The binder covers a patch of Ribonuclease VapC, from an Omnitrophica bacterium, where several helices meet a short exposed strand. The surface mixes hydrophobic side chains with polar and charged ones. The binder is a 64-residue miniprotein with two helices and two short strands.

Target: MIVLDTHVLIWLALIPGNLSKTASARISEESLAISAIAFLEIGHLLRKGRLKISATLTEFVNSLIETYEIEVIPLTPEIVEISIALLPEVNADPADRIIAASAIYLNAPLVTKDKNLRKAKIVSTVW

Starting design: MLPPSQQTDEQAVEVVRRLMAQLPSVEDVDGPEVDLRTEEAFEAILAHYLEFVRARRARREAAQ

Modelled complex:
């Protein structure tokens, strides 16, 4: 199992040329998971006009989950505790910390391009 | 819809076609806006999705 960050999910579906060869290979080989908080991030991209779709958020997200067989990880108290414990080491917004905490909770690598997460060694990363 | 591991290449093409029919554009966070209605965008997404489907089929077949 590998956990995708929000940008990797969008790239996987819509701009696959942005994926590294290593990330693309692991995505093909592993079961995939995404934090439910990523749906909030997608909603923000839609609101800001950074992502433009003719479908609803619900239709788009459900289509991606089905197309790529993605497991949705709920926001749980255990994941929240881990996300808080990452401070101050991981100085990221709450959504990024929850995504990293979900990967830690599952004992799974996080697929991310984020330099700070890749350098911090607090979570196993793939890029 | 069938799981990727059970899709034929022809079924995978239709999956991509349906997905892209709803998506006029996306802006890359660190790059330019990508027009998803072009043949070039369709071919890129399809090539990647076909690789994904074929890898999943091969893993399913190896596990049998």
């Amino acid at each position: 199992m590998i956990v995708l960050d929000t940008h990797v999910l969008i790239w996987l579906a819509l701009i696959p040329g942005n994926l590294s060869k290593t990330a693309s290979a692991r995505i093909s080989e592993e079961s995939l998971a995404i934090s439910a908080i990523a749906f909030l991030e997608i909603g923000h991209l839609l609101r800001k006009g950074r992502l433009k779709i003719s479908a609803t958020l619900t239709e788009f997200v459900n289509s991606l989950i089905e197309t790529y067989e993605i497991e949705v990880i709920p926001l749980t108290p255990e994941i929240v505790e881990i996300s808080i414990a990452l401070l101050p080491e991981v100085n990221a917004d709450p959504a990024d910390r929850i995504i990293a905490a979900s990967a830690i909770y599952l004992n799974a690598p996080l697929v991310t391009k984020d330099k700070n997460l890749r350098k911090a060694k607090i979570v196993s990363t793939v890029w | 819809m069938l799981p990727p591991s059970q899709q034929t290449d022809e079924q995978a093409v239709e999956v991509v076609r349906r997905l892209m029919a709803q998506l006029p554009s996306v802006e890359d966070v660190d790059g330019p806006e990508v027009d998803l209605r072009t043949e070039e965008a369709f071919e890129a997404i399809l090539a990647h999705y076909l690789e994904f489907v074929r890898a999943r089929r091969a893993r399913r077949e190896a596990a049998q």

Every structure and binding outcome here is computed, and nothing has been measured. Each candidate mutates the binder and is compared with the working design, the best one so far.

## Candidate 1: Positions 22 and 26

Problem: Are Gln22→Leu and Val26→Leu predicted to improve on the working design?

Solution: No, they are a step backward. Position 22, in the first helix, keeps its backbone hydrogen bonds to target Ser54. On the first strand, Val26 nestles against target Leu14, Ile15 and Leu51, but leucine loses Leu14. The longer side chain may fit poorly, though neither mutation is tested alone.

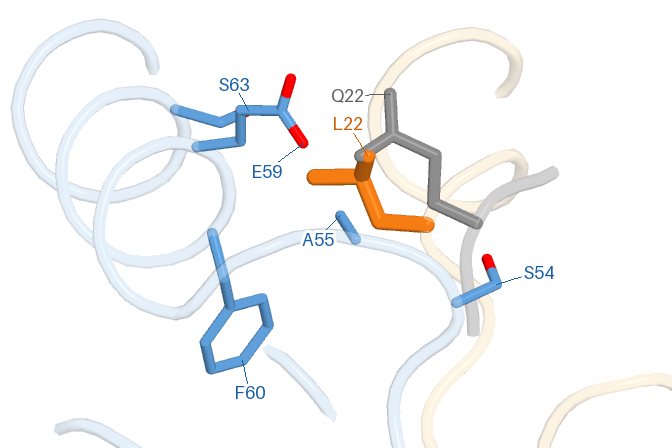
Gln22→Leu near target Ser54 and Ala55, with the old side chain gray, the new one orange and target residues blue. Each close-up shows one of several predicted models, with close polar atoms joined by dashes; the text goes by what most predictions agree on, which may be fewer bonds.

## Candidate 2: Positions 56 and 59

Problem: What is the expected binding outcome of Arg56→Val with Arg59→Lys?

Solution: Probably much weaker binding. From the second helix, Arg56 hydrogen-bonds to the target backbone at Ile27, Ser28 and Glu30, and Arg59 does so at Glu29. The variant has no reliable docked structure. Valine's side chain cannot donate hydrogen bonds and lysine offers fewer than arginine, which may explain the loss.

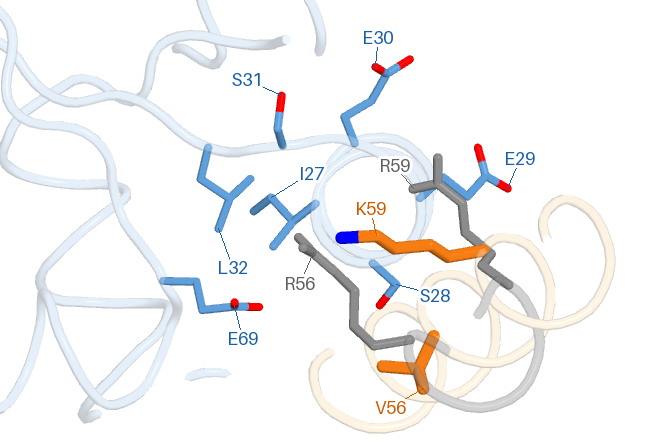
Arg56→Val and Arg59→Lys, overlaid on the earlier pose beside target residues Ile27 through Leu32.

## Candidate 3: Positions 19 and 36

Problem: Are Leu19→Ala and Leu36→Ala predicted to be good or bad for binding?

Solution: Very bad. Leu19, in the first helix, only grazes target Ala13, Ser63 and Leu64, while Leu36, in a loop, rests on target Leu14. With both shortened, the binder cannot be placed with confidence. Removing so much hydrophobic bulk could undermine the interface or the binder's own core.

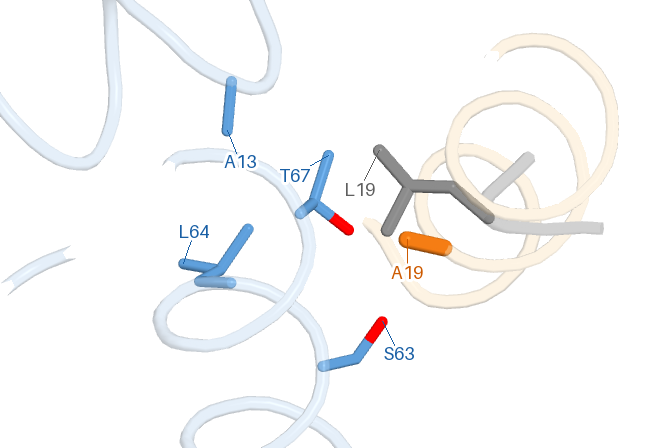
Leu19→Ala, overlaid on the earlier pose near target Ala13, Ser63 and Leu64.

## Candidate 4: Position 29

Problem: With Val29→Ile, is modelled binding tightened or loosened?

Solution: Seemingly neither. Val29, in the loop after the first strand, touches target His7, whereas isoleucine just brushes target Arg50. The neighboring strand gains one contact and sheds others, so the extra carbon appears to buy nothing.

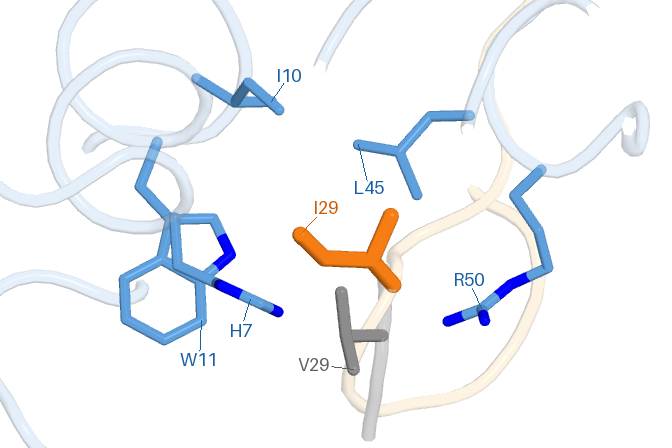
Val29→Ile near target His7, Trp11 and Arg50.

## Candidate 5: Position 28

Problem: Would Asp28→Ala be preferred over the working design for engaging the target?

Solution: No, neither is predicted to bind better. Asp28, on the first strand, lies against target Ile15 and hydrogen-bonds to target Asn18. Alanine gives up that bond, and the strand's backbone pairing weakens. New contacts may compensate: binder Val29 reaches target Ile10 and Trp11, and binder Asp30 bonds to target His7.

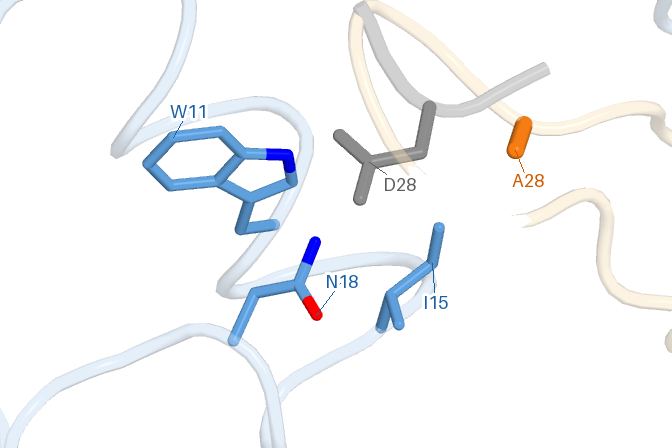
Asp28→Ala near target Trp11, Ile15 and Asn18.

## Candidate 6: Position 48

Problem: Is His48→Phe predicted to be an improvement?

Solution: No, it is roughly equal. His48, in the second helix, leans on target Pro16 and hydrogen-bonds to target Ser24. Phenylalanine cannot make that bond but extends the packing to target Leu12 and Leu19. This looks like an even trade of polar for hydrophobic contact.

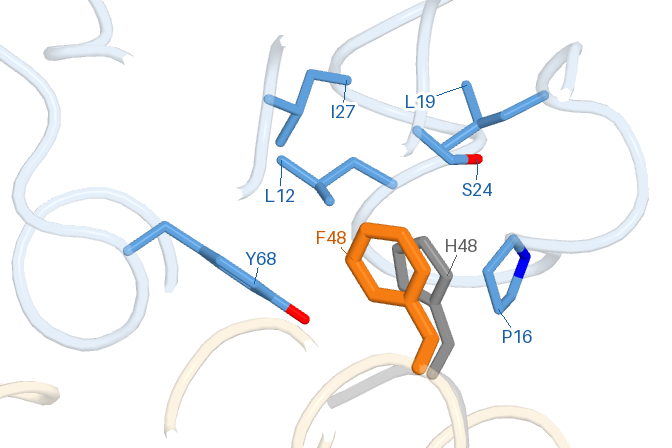
His48→Phe among target Leu12, Pro16, Leu19 and Ser24.

## Candidate 7: Positions 49 and 56

Problem: What should we expect from Tyr49→Thr with Arg56→His?

Solution: Probably greatly diminished binding. Tyr49, also in the second helix, lies against target Thr67 and Tyr68 and hydrogen-bonds to the Thr67 backbone. Threonine is likely too short to do the same, and histidine lacks Arg56's reach toward the target backbone. No dependable complex emerges, and either mutation could be responsible.

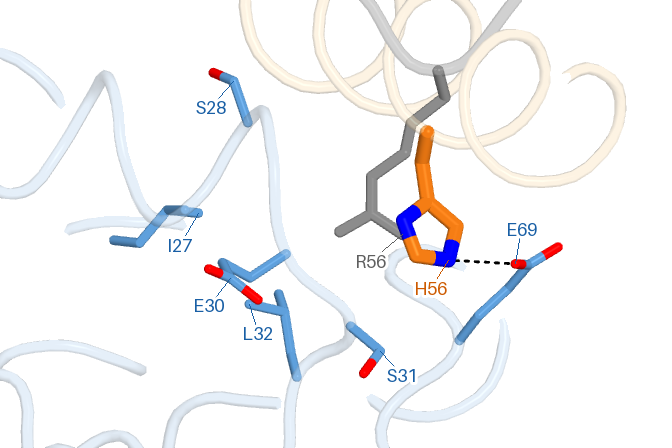
Arg56→His near target Ile27, Ser28 and Glu30.

## Candidate 8: Positions 4 and 22

Problem: Good or bad for predicted binding: Pro4→Gly with Gln22→His?

Solution: Bad, by a wide margin. Pro4, in the N-terminal loop, touches target Glu69, and Gln22 sits at target Ser54 and Ala55. The variant's placement becomes uncertain. Glycine may loosen the loop or histidine may crowd the target, but these modest contacts do not explain so large a drop.

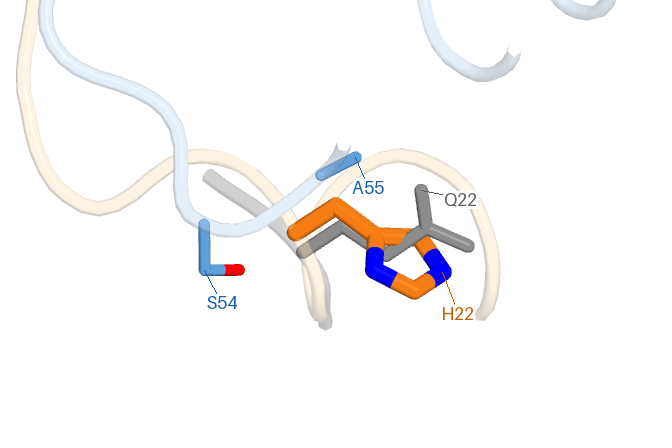
Gln22→His beside target Ser54 and Ala55.

## Candidate 9: Positions 4 and 44

Problem: Do Pro4→Tyr and Ala44→Trp tighten or loosen modelled binding?

Solution: They loosen it sharply, by the look of it. Pro4 rests on target Glu69, while Ala44, in the second helix, only skims target Pro16. Two large rings replace compact side chains, and no convincing binding mode remains. Crowding is plausible, as is a need for proline's rigidity.

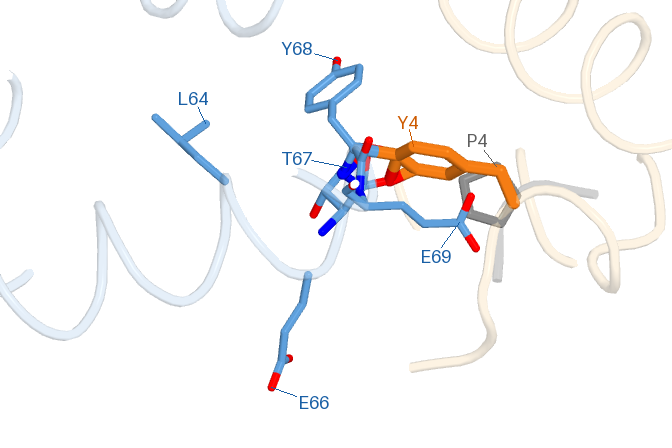
Pro4→Tyr near target Glu66, Thr67 and Glu69.

## Candidate 10: Positions 28 and 29

Problem: Would Asp28→His with Val29→Arg be preferred over the working design?

Solution: No, their predicted binding is about the same. His28 drops aspartate's contacts with target Ile15 and Asn18. Arg29 leaves target His7 and puts its positive charge near target Arg50. That sounds unfavorable, and the contacts do not show why it is tolerated.

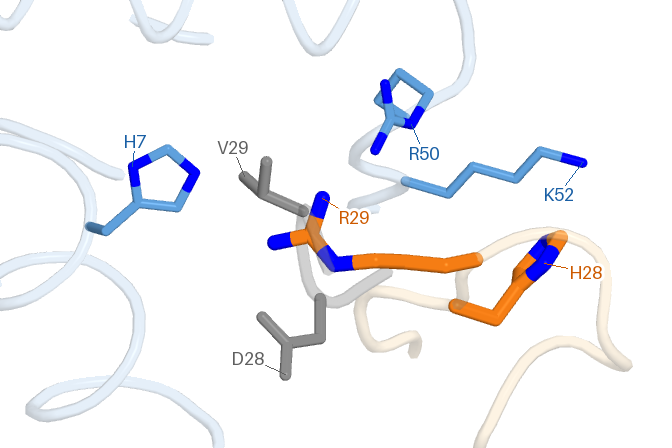
Asp28→His and Val29→Arg near target His7, Arg50 and Lys52, with the old binder overlaid on the new pose.

## Candidate 11: Positions 25 and 28

Problem: Are Ser25→Gly and Asp28→His predicted to be an improvement?

Solution: Yes, and this becomes the working design. On the first strand, Gly25 loses serine's backbone bond to target Lys52, and His28 merely grazes target Arg50. Binder Asp30 gains a hydrogen bond to target His7 and a salt bridge to Arg50. Glycine's flexibility may permit that rearrangement, but with other strand contacts also lost, the gain is hard to explain.

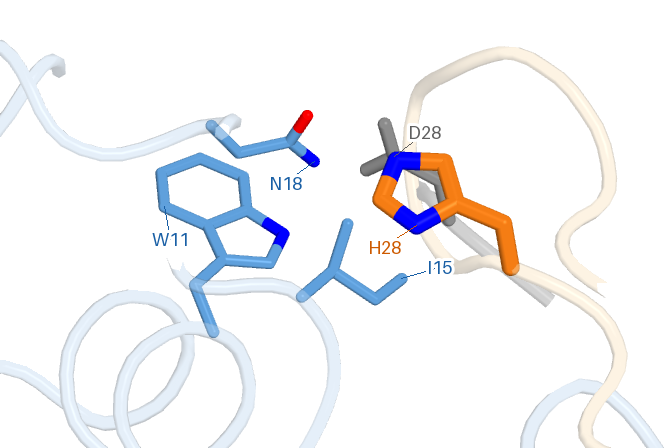
Asp28→His near target Trp11, Ile15 and Asn18.

## Candidate 12: Positions 3 and 49

Problem: What is the expected outcome of Pro3→His with Tyr49→Gly?

Solution: Probably far weaker binding. Pro3, in the N-terminal loop, hardly meets target Glu69, whereas Tyr49 presses against target Thr67 and Tyr68. The variant finds no trustworthy position. Glycine removes the ring and tends to destabilize helices, making it the likelier cause, though it is not tested alone.

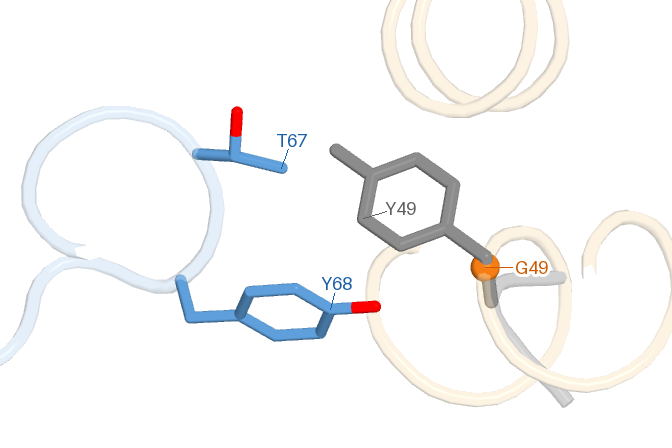
Tyr49→Gly beside target Thr67 and Tyr68.

## Candidate 13: Positions 19 and 52

Problem: Are Leu19→Ile and Phe52→Lys expected to be good or bad for binding?

Solution: Very bad. Leu19 has only glancing target contacts, but Phe52, in the second helix, fits against target Ile27 and Tyr68. The modelled complex is no longer credible. Lysine would bring a charge into a hydrophobic spot, and isoleucine's branching could also disturb the first helix.

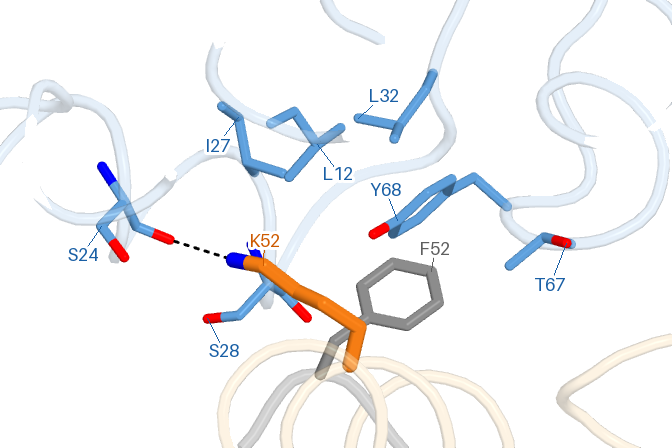
Phe52→Lys near target Ile27, Leu32 and Tyr68.

## Candidate 14: Position 24

Problem: With Pro24→Ile, is predicted binding tightened or loosened?

Solution: Tightened considerably, and the mutation joins the working design. Pro24, on the first strand, touches only target Ser54 in the previous design. Isoleucine lies along target Lys52, Ile53 and Ser54 and forms a backbone hydrogen bond with Lys52. Binder Gly25 now bonds to Lys52 as well, and binder Ala21 to Ser54, although binder Asp30 loses its links.

Proline has no backbone NH to donate and fits poorly into regular strand pairing. Isoleucine supplies that NH and favors strands, which probably lets the two backbones zip together.

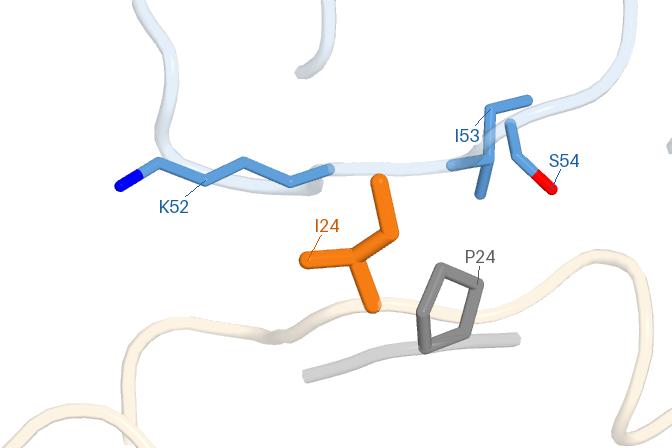
Pro24→Ile along target Lys52, Ile53 and Ser54.

## Candidate 15: Positions 52 and 56

Problem: Would Phe52→Trp with Arg56→Asn be preferred for engaging the target?

Solution: No, the working design is predicted to bind far better. Tryptophan keeps phenylalanine's contacts with target Ile27 and Tyr68 but loses Ser28 and Leu32. Asparagine makes no lasting target contact, so Arg56's backbone bonds disappear. Both changes may contribute, the ring being too bulky and the amide too short.

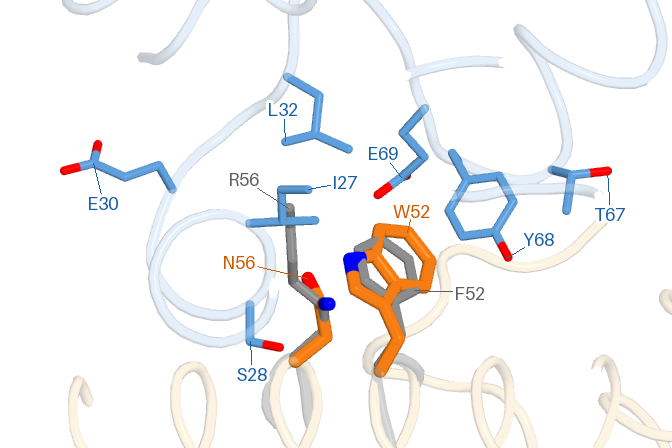
Phe52→Trp and Arg56→Asn near target Ile27, Ser28, Glu30 and Tyr68.

## Candidate 16: Positions 28 and 33

Problem: Are His28→Asp and Glu33→Met predicted to improve on the working design?

Solution: Yes, and both are carried forward. His28 has by now settled against target Ile15 and Asn18, and the restored aspartate keeps just the Asn18 hydrogen bond. On the second strand, Met33 trades glutamate's salt bridge with target Lys52 for packing against both Arg50 and Lys52. Methionine may suit the hydrocarbon stems of those side chains, but the credit belongs to the pair.

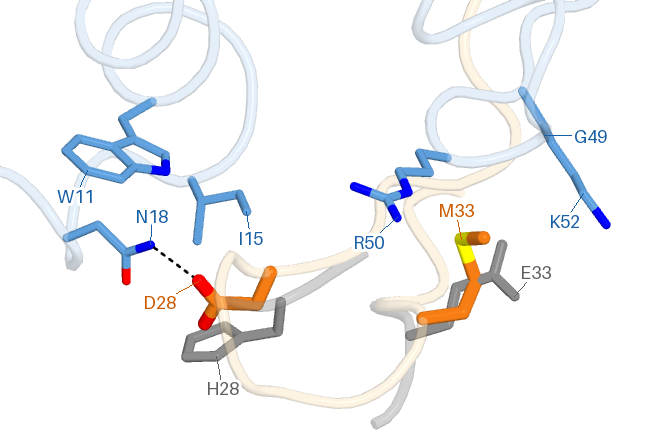
His28→Asp and Glu33→Met near target Asn18, Arg50 and Lys52.

## Candidate 17: Positions 15 and 27

Problem: What is the expected binding outcome of Val15→His with Glu27→Lys?

Solution: Probably diminished binding. Val15, in the first helix, touches target Thr67, and histidine loses that contact. On the first strand, Lys27 keeps the backbone bond and packing with target Arg50 but cannot form glutamate's salt bridge. Either loss could account for the decline.

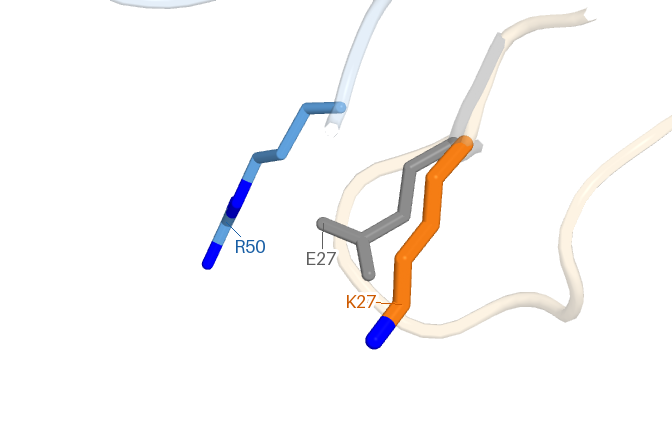
Glu27→Lys beside target Arg50.

## What the target wants

The best design is candidate 16, which carries Pro24→Ile, Ser25→Gly and Glu33→Met, with Asp28 back as it began. Its modelled interface is confident, and it is predicted to bind far better than the start.

Final design: MLPPSQQTDEQAVEVVRRLMAQLIGVEDVDGPMVDLRTEEAFEAILAHYLEFVRARRARREAAQ

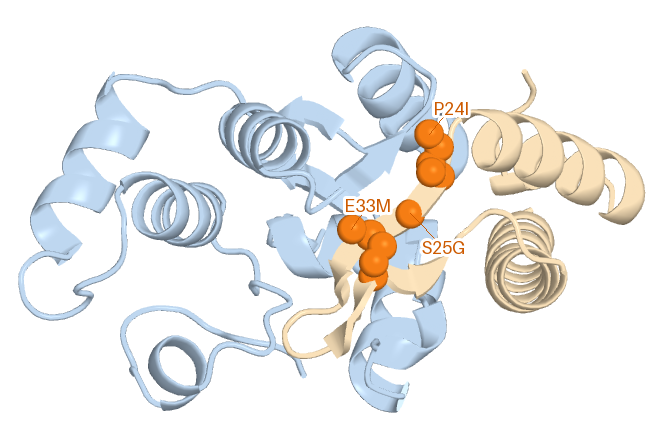
The final complex, with the target pale blue, the binder pale orange and side chains that differ from the start as orange spheres.

The predictions favor a binder strand that pairs with the target backbone from Arg50 to Ser54. The clearest evidence is at binder position 24, where a strand-forming hydrophobic residue with a free NH does much better than proline. Around it, the favored design has Gln22, a flexible Gly25, a compact Val26 against target Leu14, Ile15 and Leu51, an acidic Glu27 facing target Arg50, and Met33 across target Arg50 and Lys52. Binder Leu23, Leu36 and Ile45 cover target Leu14.

On the second helix, the predictions favor Tyr49 against target Thr67 and Tyr68, Phe52 against target Ile27 and Tyr68, and a long hydrogen-bond donor, Arg56, reaching the target backbone at Ile27, Ser28 and Glu30. Binder positions 28, 29 and 48 appear more forgiving.

They argue against shortening Tyr49 or Arg56, charging or enlarging Phe52, reversing Glu27's charge, trimming Leu19 and Leu36, or replacing Pro4. Each of these cautions comes from paired mutations, so the share owed to any single residue remains an inference.